Scientist: How does a nanobody grip a site where greasy side chains and exposed backbone lie among acidic groups that prefer water? The target is a bacterial ribosome-associated protein, or possibly one domain of it.

Target sequence: MSEAEERPNEGETIQLDKFLKLADLAESGGAAKHLVRSGAIRVNGEVETRRGRKLKHGDVVNVNGEDFVIETTPDTGEADEEAPES

Starting nanobody: QVQLQESGGGLVQAGGSLRLSCAASGRTSSLKTYGWFRQAPGKEREFVTAITRRSGMPNYADSVKGRFTISRDNAKNTAYLQMNSLKPEDTAVYYCAGSTRGLSTTAERYDYWGQGTQVTVSS

Backbone model:
């Protein structure tokens, strides 16, 4: 039963509550936790109540009826990679 | 409170590229999100992409993924939209929008709007 045996290491992921904070859809970690636990969030069309749900590139998160496609790849030209010059 | 001014629109052949800029001025410290929307003649305004100012987290409409890239430069209070592999169906007036709230694909959640810049993609 322990996931501790195998680190989730299939490339870049982001936890759902962190996504909500980074997207400024929750003002704090507590607010993000509450939002997820309320059942207001769907991932790939299914209600998700686990705030630590790991999101992969291409996952679709629905918040308040709006879909957000997760972009976690480190590739150049992807949305997660800011300008080539910081 | 916040003024947005787009630039960079124009005429380009299919397959070409353009880069749009959106310069924010005024009380920009309250601004959390830049968005880009577009409106073709006779159609409703549609979401293209958005990016948060603080974290730089982007979101893209399906129709532009892999072809368009949004970025921002907070020192210049400016968002950019790099548009590659342009198609005739990308022809529209492109509007920059700003919100004091987080990411959104819904135009009604954006508080500030630019005047729009025409992008025309010829076949």
């Amino acid at each position: 039963m322990s996931e501790a045996e195998e680190r989730p290491n299939e490339g870049e992921t982001i936890q759902l509550d962190k996504f909500l904070k980074l997207a400024d859809l929750a003002e704090s970690g507590g607010a993000a936790k509450h939002l997820v636990r309320s059942g207001a969030i769907r991932v790939n069309g299914e209600v998700e109540t686990r705030r630590g749900r790991k999101l992969k590139h291409g996952d679709v998160v629905n918040v308040n009826g709006e879909d957000f496609v997760i972009e976690t790849t480190p590739d150049t030209g992807e949305a997660d990679e800011e300008a080539p010059e910081s | 409170q916040v003024q947005l001014q787009e630039s960079g629109g124009g005429l380009v052949q299919a397959g070409g590229s353009l880069r749009l800029s959106c310069a924010a001025s005024g009380r920009t410290s309250s601004l959390k999100t830049y968005g880009w929307f577009r409106q073709a003649p006779g159609k409703e305004r549609e979401f293209v992409t958005a990016i948060t100012r603080r974290s730089g987290m982007p979101n893209y409409a399906d129709s532009v993924k892999g072809r368009f890239t949004i970025s921002r430069d907070n020192a210049k209070n400016t968002a950019y939209l790099q548009m590659n592999s342009l198609k005739p169906e990308d022809t529209a007036v492109y509007y920059c929008a700003g919100s004091t709230r987080g990411l959104s694909t819904t135009a009604e959640r954006y508080d500030y709007w630019g005047q729009g810049t025409q992008v025309t993609v010829s076949s």

Colleague: The structures and outcomes here all come from computer predictions, with nothing measured. Numbering runs sequentially along each chain, without an antibody scheme. In the starting model, the binder's CDR2 loop covers the target's F19, L22 and A23, with binder M57 against all of them and R54 forming a salt bridge to target D24. CDR3 reaches from the target's A23 and D24 to its E66 and F68. Each variant is made from the best design so far, the parent, and compared with it.

Scientist: Binder G102 in CDR3 makes a backbone-to-backbone hydrogen bond with target D24. Does G102->L favour or disfavour binding?

Colleague: It strongly disfavours predicted binding. No reliable bound arrangement emerges. Where the backbones approach this closely, there is probably little room for a side chain.

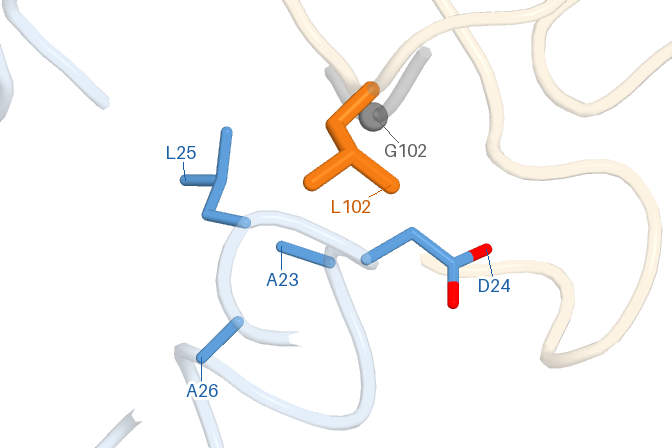
G102->L overlaid on the parent's pose near target A23, D24, L25 and A26, with the old side chain gray, the new one orange and target residues blue. Only one of the repeated predictions is pictured each time, with dashes for its possible hydrogen bonds; the text goes by what most predictions agree on, which may be fewer bonds.

Scientist: Binder G56 in CDR2 has no consistent target contact. Where does G56->Q land relative to the parent?

Colleague: Far below it in the prediction, with no dependable placement. The contacts don't explain this, though the loop may need a backbone shape that glycine adopts easily.

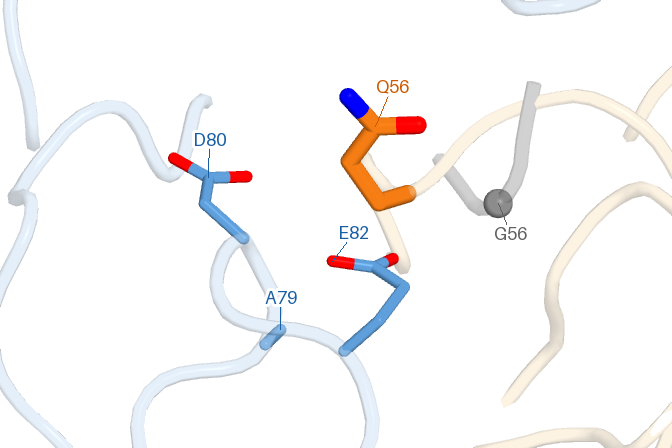
G56->Q overlaid on the parent's pose, with target A79, D80 and E82.

Scientist: G102->F/T105->V changes that glycine by target D24 and a CDR3 threonine whose backbone bonds to target E66. Is binding better, or not?

Colleague: It's predicted to be much worse, and the complex is uncertain. Crowding at 102 could suffice, but the valine's effect can't be separated out.

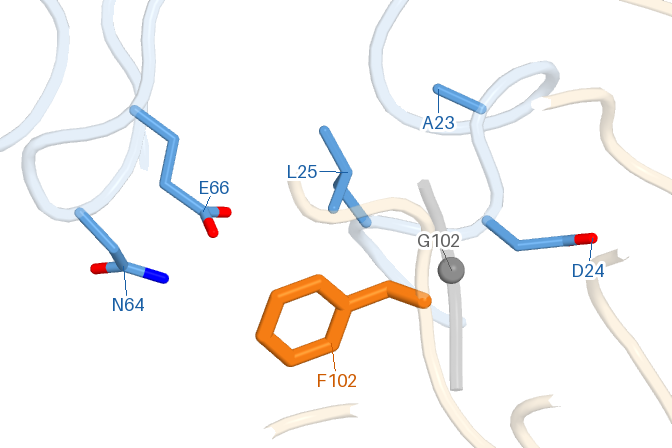
G102->F overlaid on the parent's pose, with target A23, D24, L25, N64 and E66.

Scientist: Binder T106 in CDR3 hydrogen-bonds to target E66 through both backbone and side chain. Does T106->H favour binding?

Colleague: Predicted binding is about the same, so the parent stays. Histidine rests against E66 without those bonds, which suggests that they are dispensable or that packing compensates.

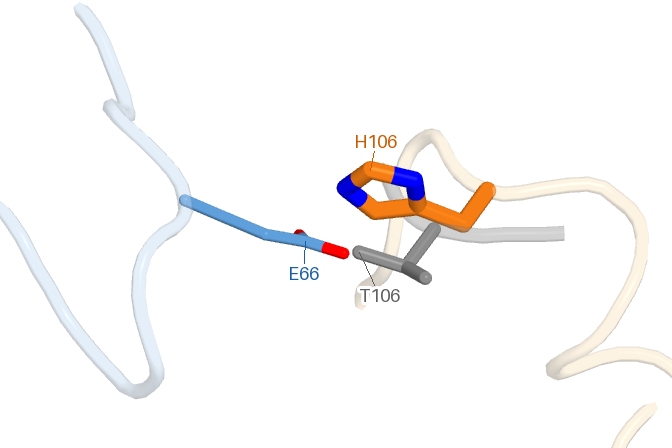
T106->H beside target E66.

Scientist: Binder S55 in CDR2 touches target L22 and hydrogen-bonds to its backbone. Where does S55->K land?

Colleague: Far below the parent, by computation, with no trustworthy pose. Serine's hydroxyl reaches the backbone at short range, and a long, charged lysine probably can't fit the same spot.

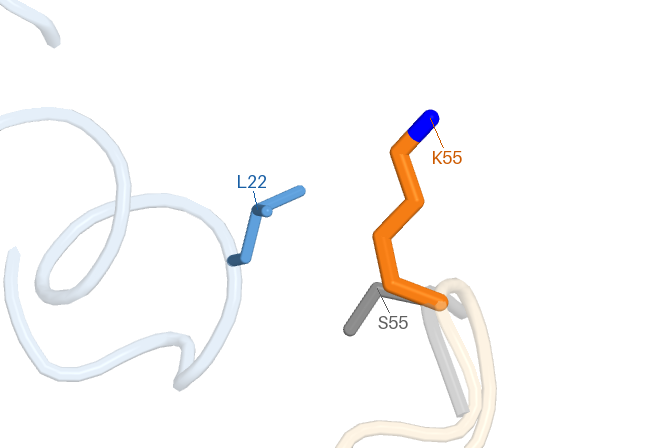
S55->K overlaid on the parent's pose beside target L22.

Scientist: Binder T105 holds target E66 only through its backbone. Is binding better after T105->H?

Colleague: Better, yes, in the model, and this becomes the parent. H105 keeps the backbone bond, lies against E66 and adds a hydrogen bond to the backbone of target D67. A ring that offers both a flat face and polar nitrogens seems to suit this strand.

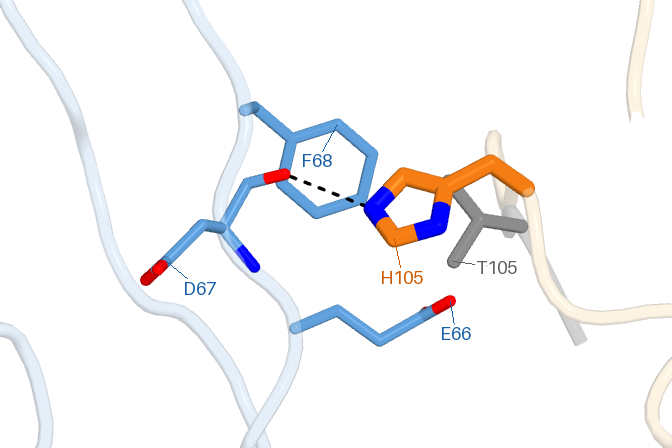
T105->H with target E66, D67 and F68.

Scientist: In this parent, binder N59 in CDR2 only grazes target F68, and A107 in CDR3 has no regular partner. Does N59->I/A107->E favour or disfavour binding?

Colleague: It favours predicted binding, and both mutations carry forward. I59 settles against F68, while E107 still makes no lasting contact. A hydrophobic side chain meeting an aromatic ring is a plausible reason, but neither mutation is tested alone, so neither can take the credit.

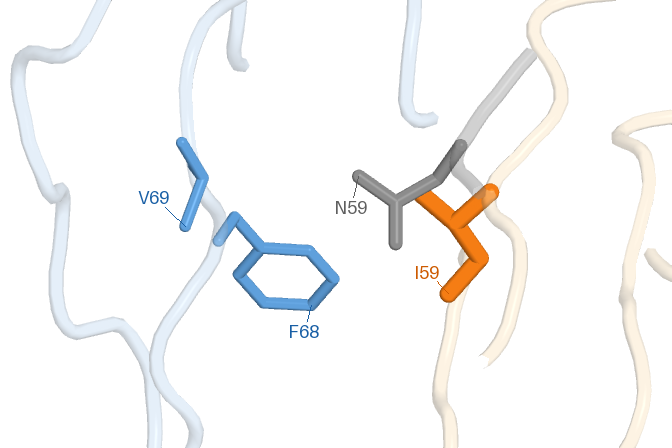
N59->I with target F68 and V69.

Scientist: Binder S104 in CDR3 hydrogen-bonds to target E66. Where does S104->I fall relative to the new parent?

Colleague: Far below it, and the prediction can't place the nanobody securely. Isoleucine has no hydroxyl to offer the carboxylate, and its branched bulk may also crowd the loop.

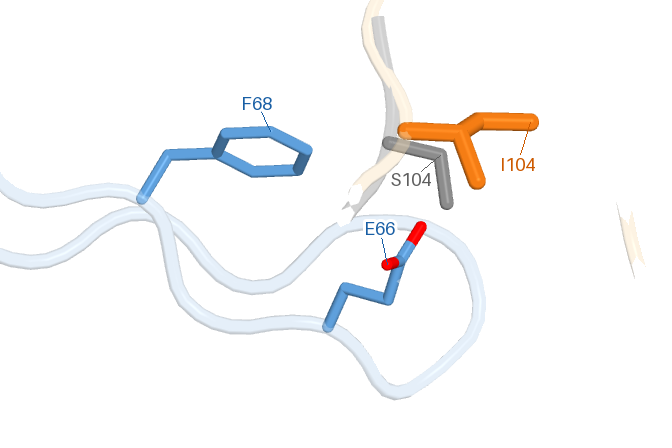
S104->I overlaid on the parent's pose, with target E66 and F68.

Scientist: G102->S/H105->F replaces the glycine bonded to target D24 and the histidine engaging target E66 and D67. Is binding better?

Colleague: No, it's expected to be far worse, with no convincing complex. Phenylalanine lacks histidine's hydrogen-bonding nitrogens, but serine at 102 could be enough to cause the loss.

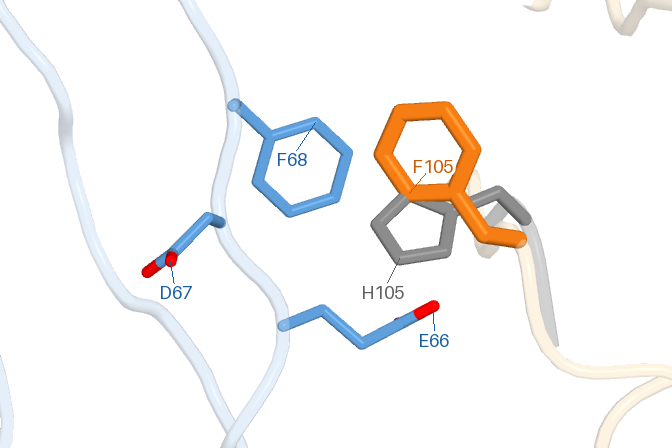
H105->F overlaid on the parent's pose, with target E66, D67 and F68.

Scientist: Binder L103 in CDR3 pairs its backbone with that of target A23 and nestles against A23 and F68. What does L103->W do for binding?

Colleague: It heavily disfavours modelled binding, leaving the pose in doubt. Leucine bridges the target's helix and strand, and tryptophan is probably too large for that space.

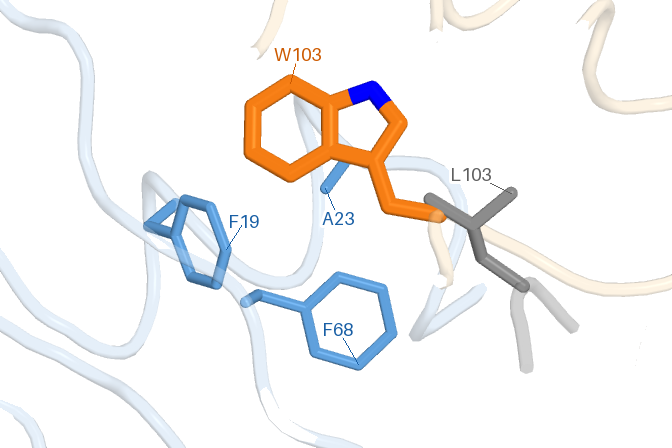
L103->W with target F19, A23 and F68.

Scientist: Back at binder T106, with its hydrogen bonds to target E66, where does T106->I land?

Colleague: On par in the prediction, so threonine stays. Isoleucine trades the bonds for simple contact with E66, as histidine does. That such different side chains fare alike suggests a tolerant position.

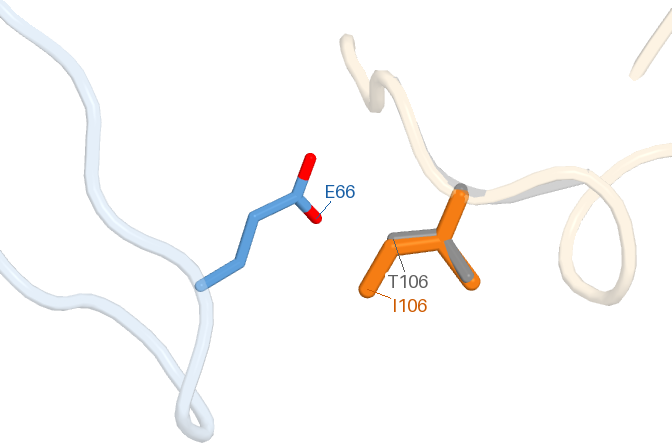
T106->I beside target E66, with the parent overlaid on the variant's pose.

Scientist: Is binding better after G102->S alone, at the backbone contact with target D24?

Colleague: No, it's computed to be much worse, without a reliable pose. Even a small side chain seems to crowd the target or distort the loop. Since serine alone does this, the earlier pairing tells us little about F105.

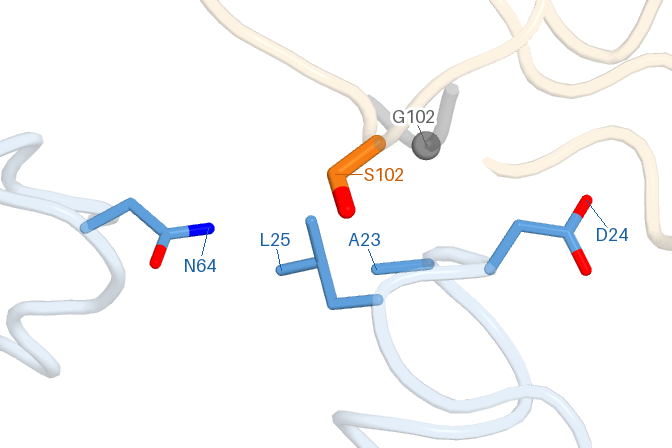
G102->S overlaid on the parent's pose, with target A23, D24, L25 and N64.

Scientist: Binder S55 still sits against target L22 and bonds to its backbone. Does S55->L favour or disfavour binding?

Colleague: It sharply disfavours predicted binding, and no clear arrangement appears. With both lysine and leucine faring badly, the likely problem is extra size, the missing hydroxyl, or both.

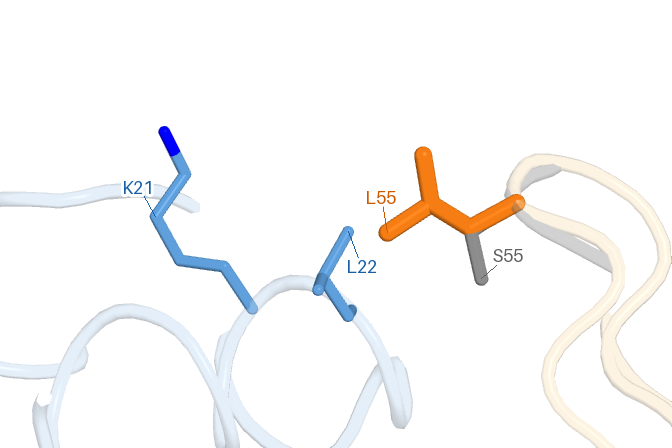
S55->L overlaid on the parent's pose, with target K21 and L22.

Scientist: Binder T52 in CDR2 leans on target A23. Where does T52->V land?

Colleague: Above the parent in the prediction, so it takes over. V52 touches both A23 and D24 of the target, and binder K32 in CDR1 gains contact with D24. Valine keeps threonine's branched shape but swaps the hydroxyl for a methyl, which probably sits better beside the nonpolar A23.

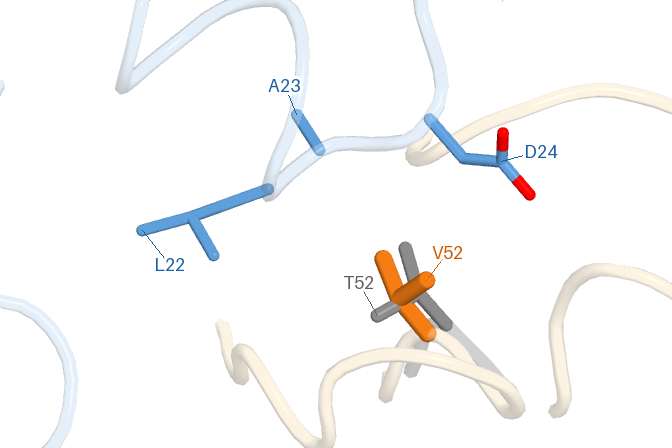
T52->V with target L22, A23 and D24.

Scientist: Binder G102 now only brushes target A23, D24 and L25. Is binding better after G102->F in this setting?

Colleague: No, far worse in the model, which finds no secure placement. Light contact need not mean spare room, and the loop may still depend on glycine's backbone freedom.

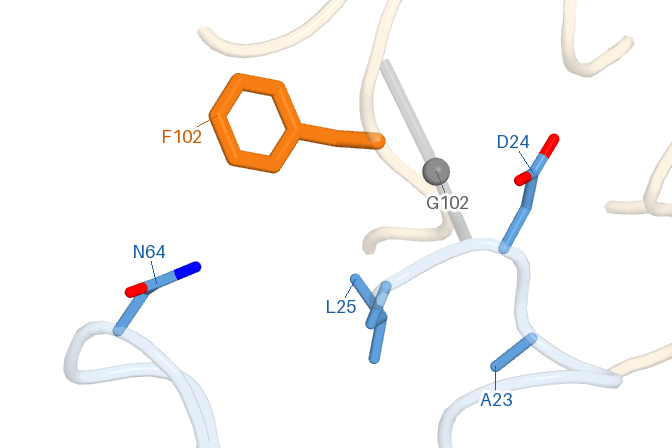
G102->F overlaid on the parent's pose, with target A23, D24, L25 and N64.

Scientist: Binder H105 now lies against target E66 and F68, and hydrogen-bonds to E66 and the D67 backbone. Does the reversion H105->T favour binding?

Colleague: It greatly disfavours predicted binding. Threonine keeps the bonds to E66, but the packing and the D67 bond disappear, and the pose shifts. Histidine's reach along the strand apparently matters beyond bonding to E66.

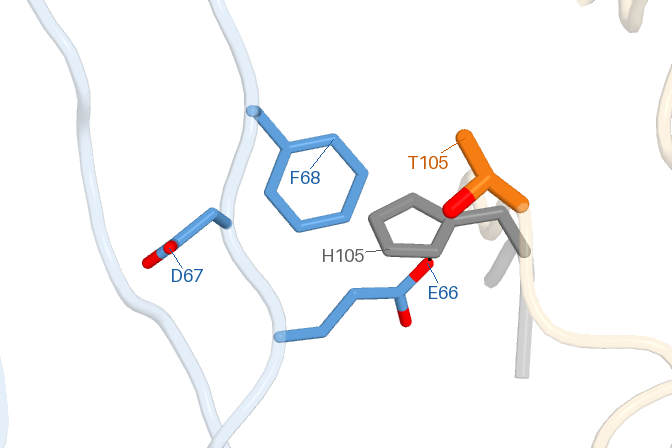
H105->T with target E66, D67 and F68.

Scientist: S104->G/H105->T combines that reversion with removing the serine side chain that bonds to target E66. Where does it land?

Colleague: Far below the parent, as modelled. G104 merely skims target E66 and F68, while T105 bonds to E66 and touches F68 but misses D67. Binder T106 also loses a hydrogen bond to E66, and binder K32 loses its salt bridge to target E27. The interface seems to loosen, though the reversion is already costly alone, so glycine's share is unclear.

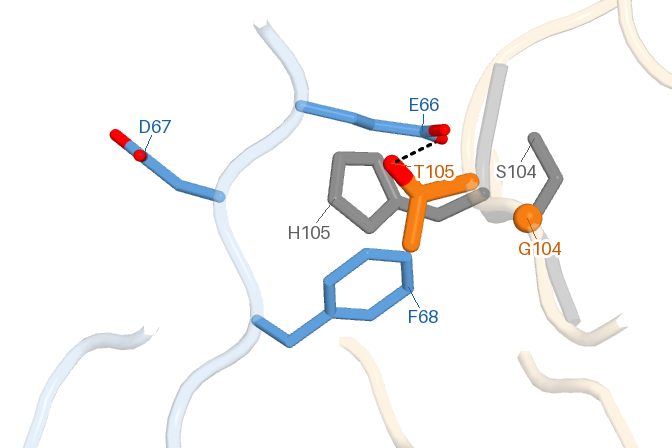
S104->G/H105->T with target E66, D67 and F68.

Scientist: L103->W/T106->Y alters the leucine between target A23 and F68 and the threonine bonded to target E66. Is binding better, or not?

Colleague: It's predicted to be much worse, with no credible pose. Tryptophan does that alone, so tyrosine offers no rescue, but its own effect is unknown.

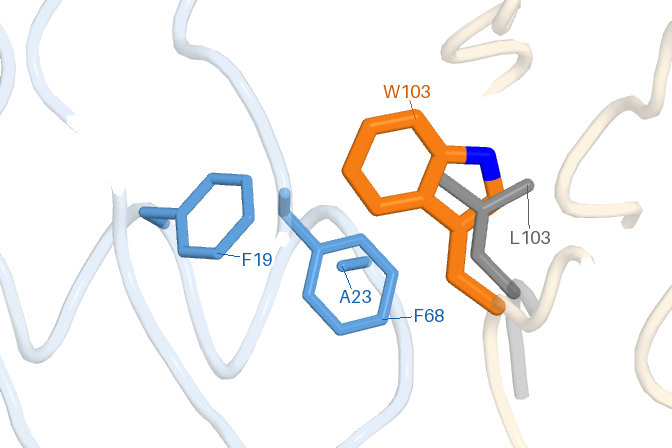
L103->W with target F19, A23 and F68.

Scientist: S55->G/G102->A removes the hydroxyl bonded to target L22 and adds a methyl where the binder grazes target A23, D24 and L25. Does it favour or disfavour binding?

Colleague: It strongly disfavours computed binding, and the parent stays. The bound arrangement is unresolved. A lost hydrogen bond at 55 and a lack of room at 102 would each fit the other variants, but this pair can't distinguish them.

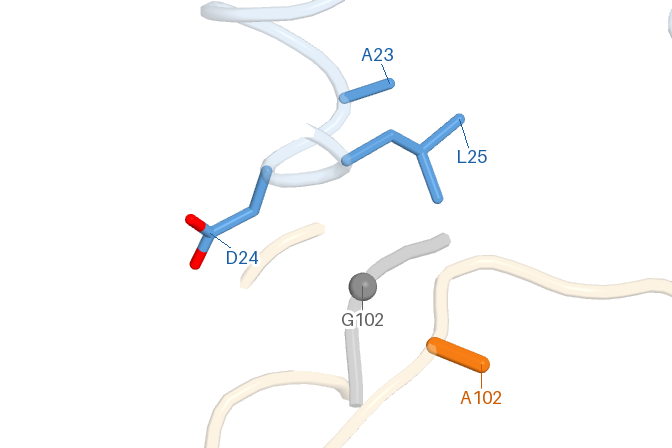
G102->A overlaid on the parent's pose, with target A23, D24 and L25.

Scientist: Which design comes out best overall?

Colleague: The one carrying T52->V/N59->I/T105->H/A107->E. Its predicted binding is far better than the start's, although confidence in the modelled interface is only moderate.

Final nanobody: QVQLQESGGGLVQAGGSLRLSCAASGRTSSLKTYGWFRQAPGKEREFVTAIVRRSGMPIYADSVKGRFTISRDNAKNTAYLQMNSLKPEDTAVYYCAGSTRGLSHTEERYDYWGQGTQVTVSS

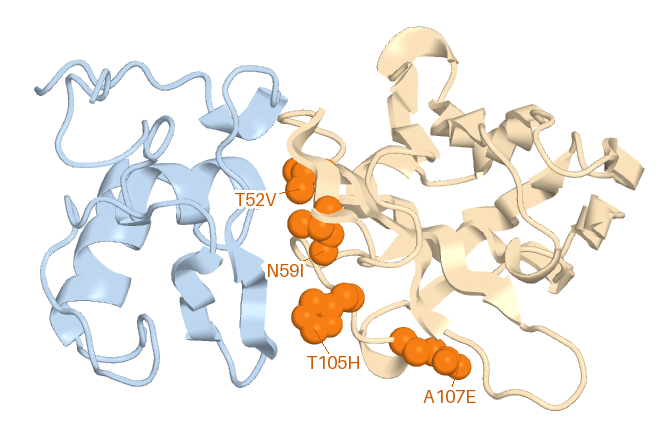
The whole final complex, with the target pale blue, the binder pale orange and the side chains that differ from the start as orange spheres.

Scientist: So what does this target want from a binder?

Colleague: The predictions favour moderately sized hydrophobic side chains over the target's F19, L22, A23 and F68, supplied by binder V52, M57, I59 and L103. The evidence for I59 is shared with E107, and M57 is never varied. Along the target's E66 and D67, they favour hydrogen-bonding groups: a small hydroxyl at binder 104 and a histidine at 105 that also packs against the strand. Binder K32, R54 and framework K65 meet target E27, D24 and E71 respectively in modelled salt bridges, though no mutation tests them.

Binder position 106 accepts threonine, histidine or isoleucine about equally. Elsewhere, the predictions favour keeping glycine at 56 and 102 and serine at 55, and avoiding tryptophan at 103, isoleucine at 104 and a return to threonine at 105. Where the binder runs close to the target's backbone at 55 and 102, they favour staying small.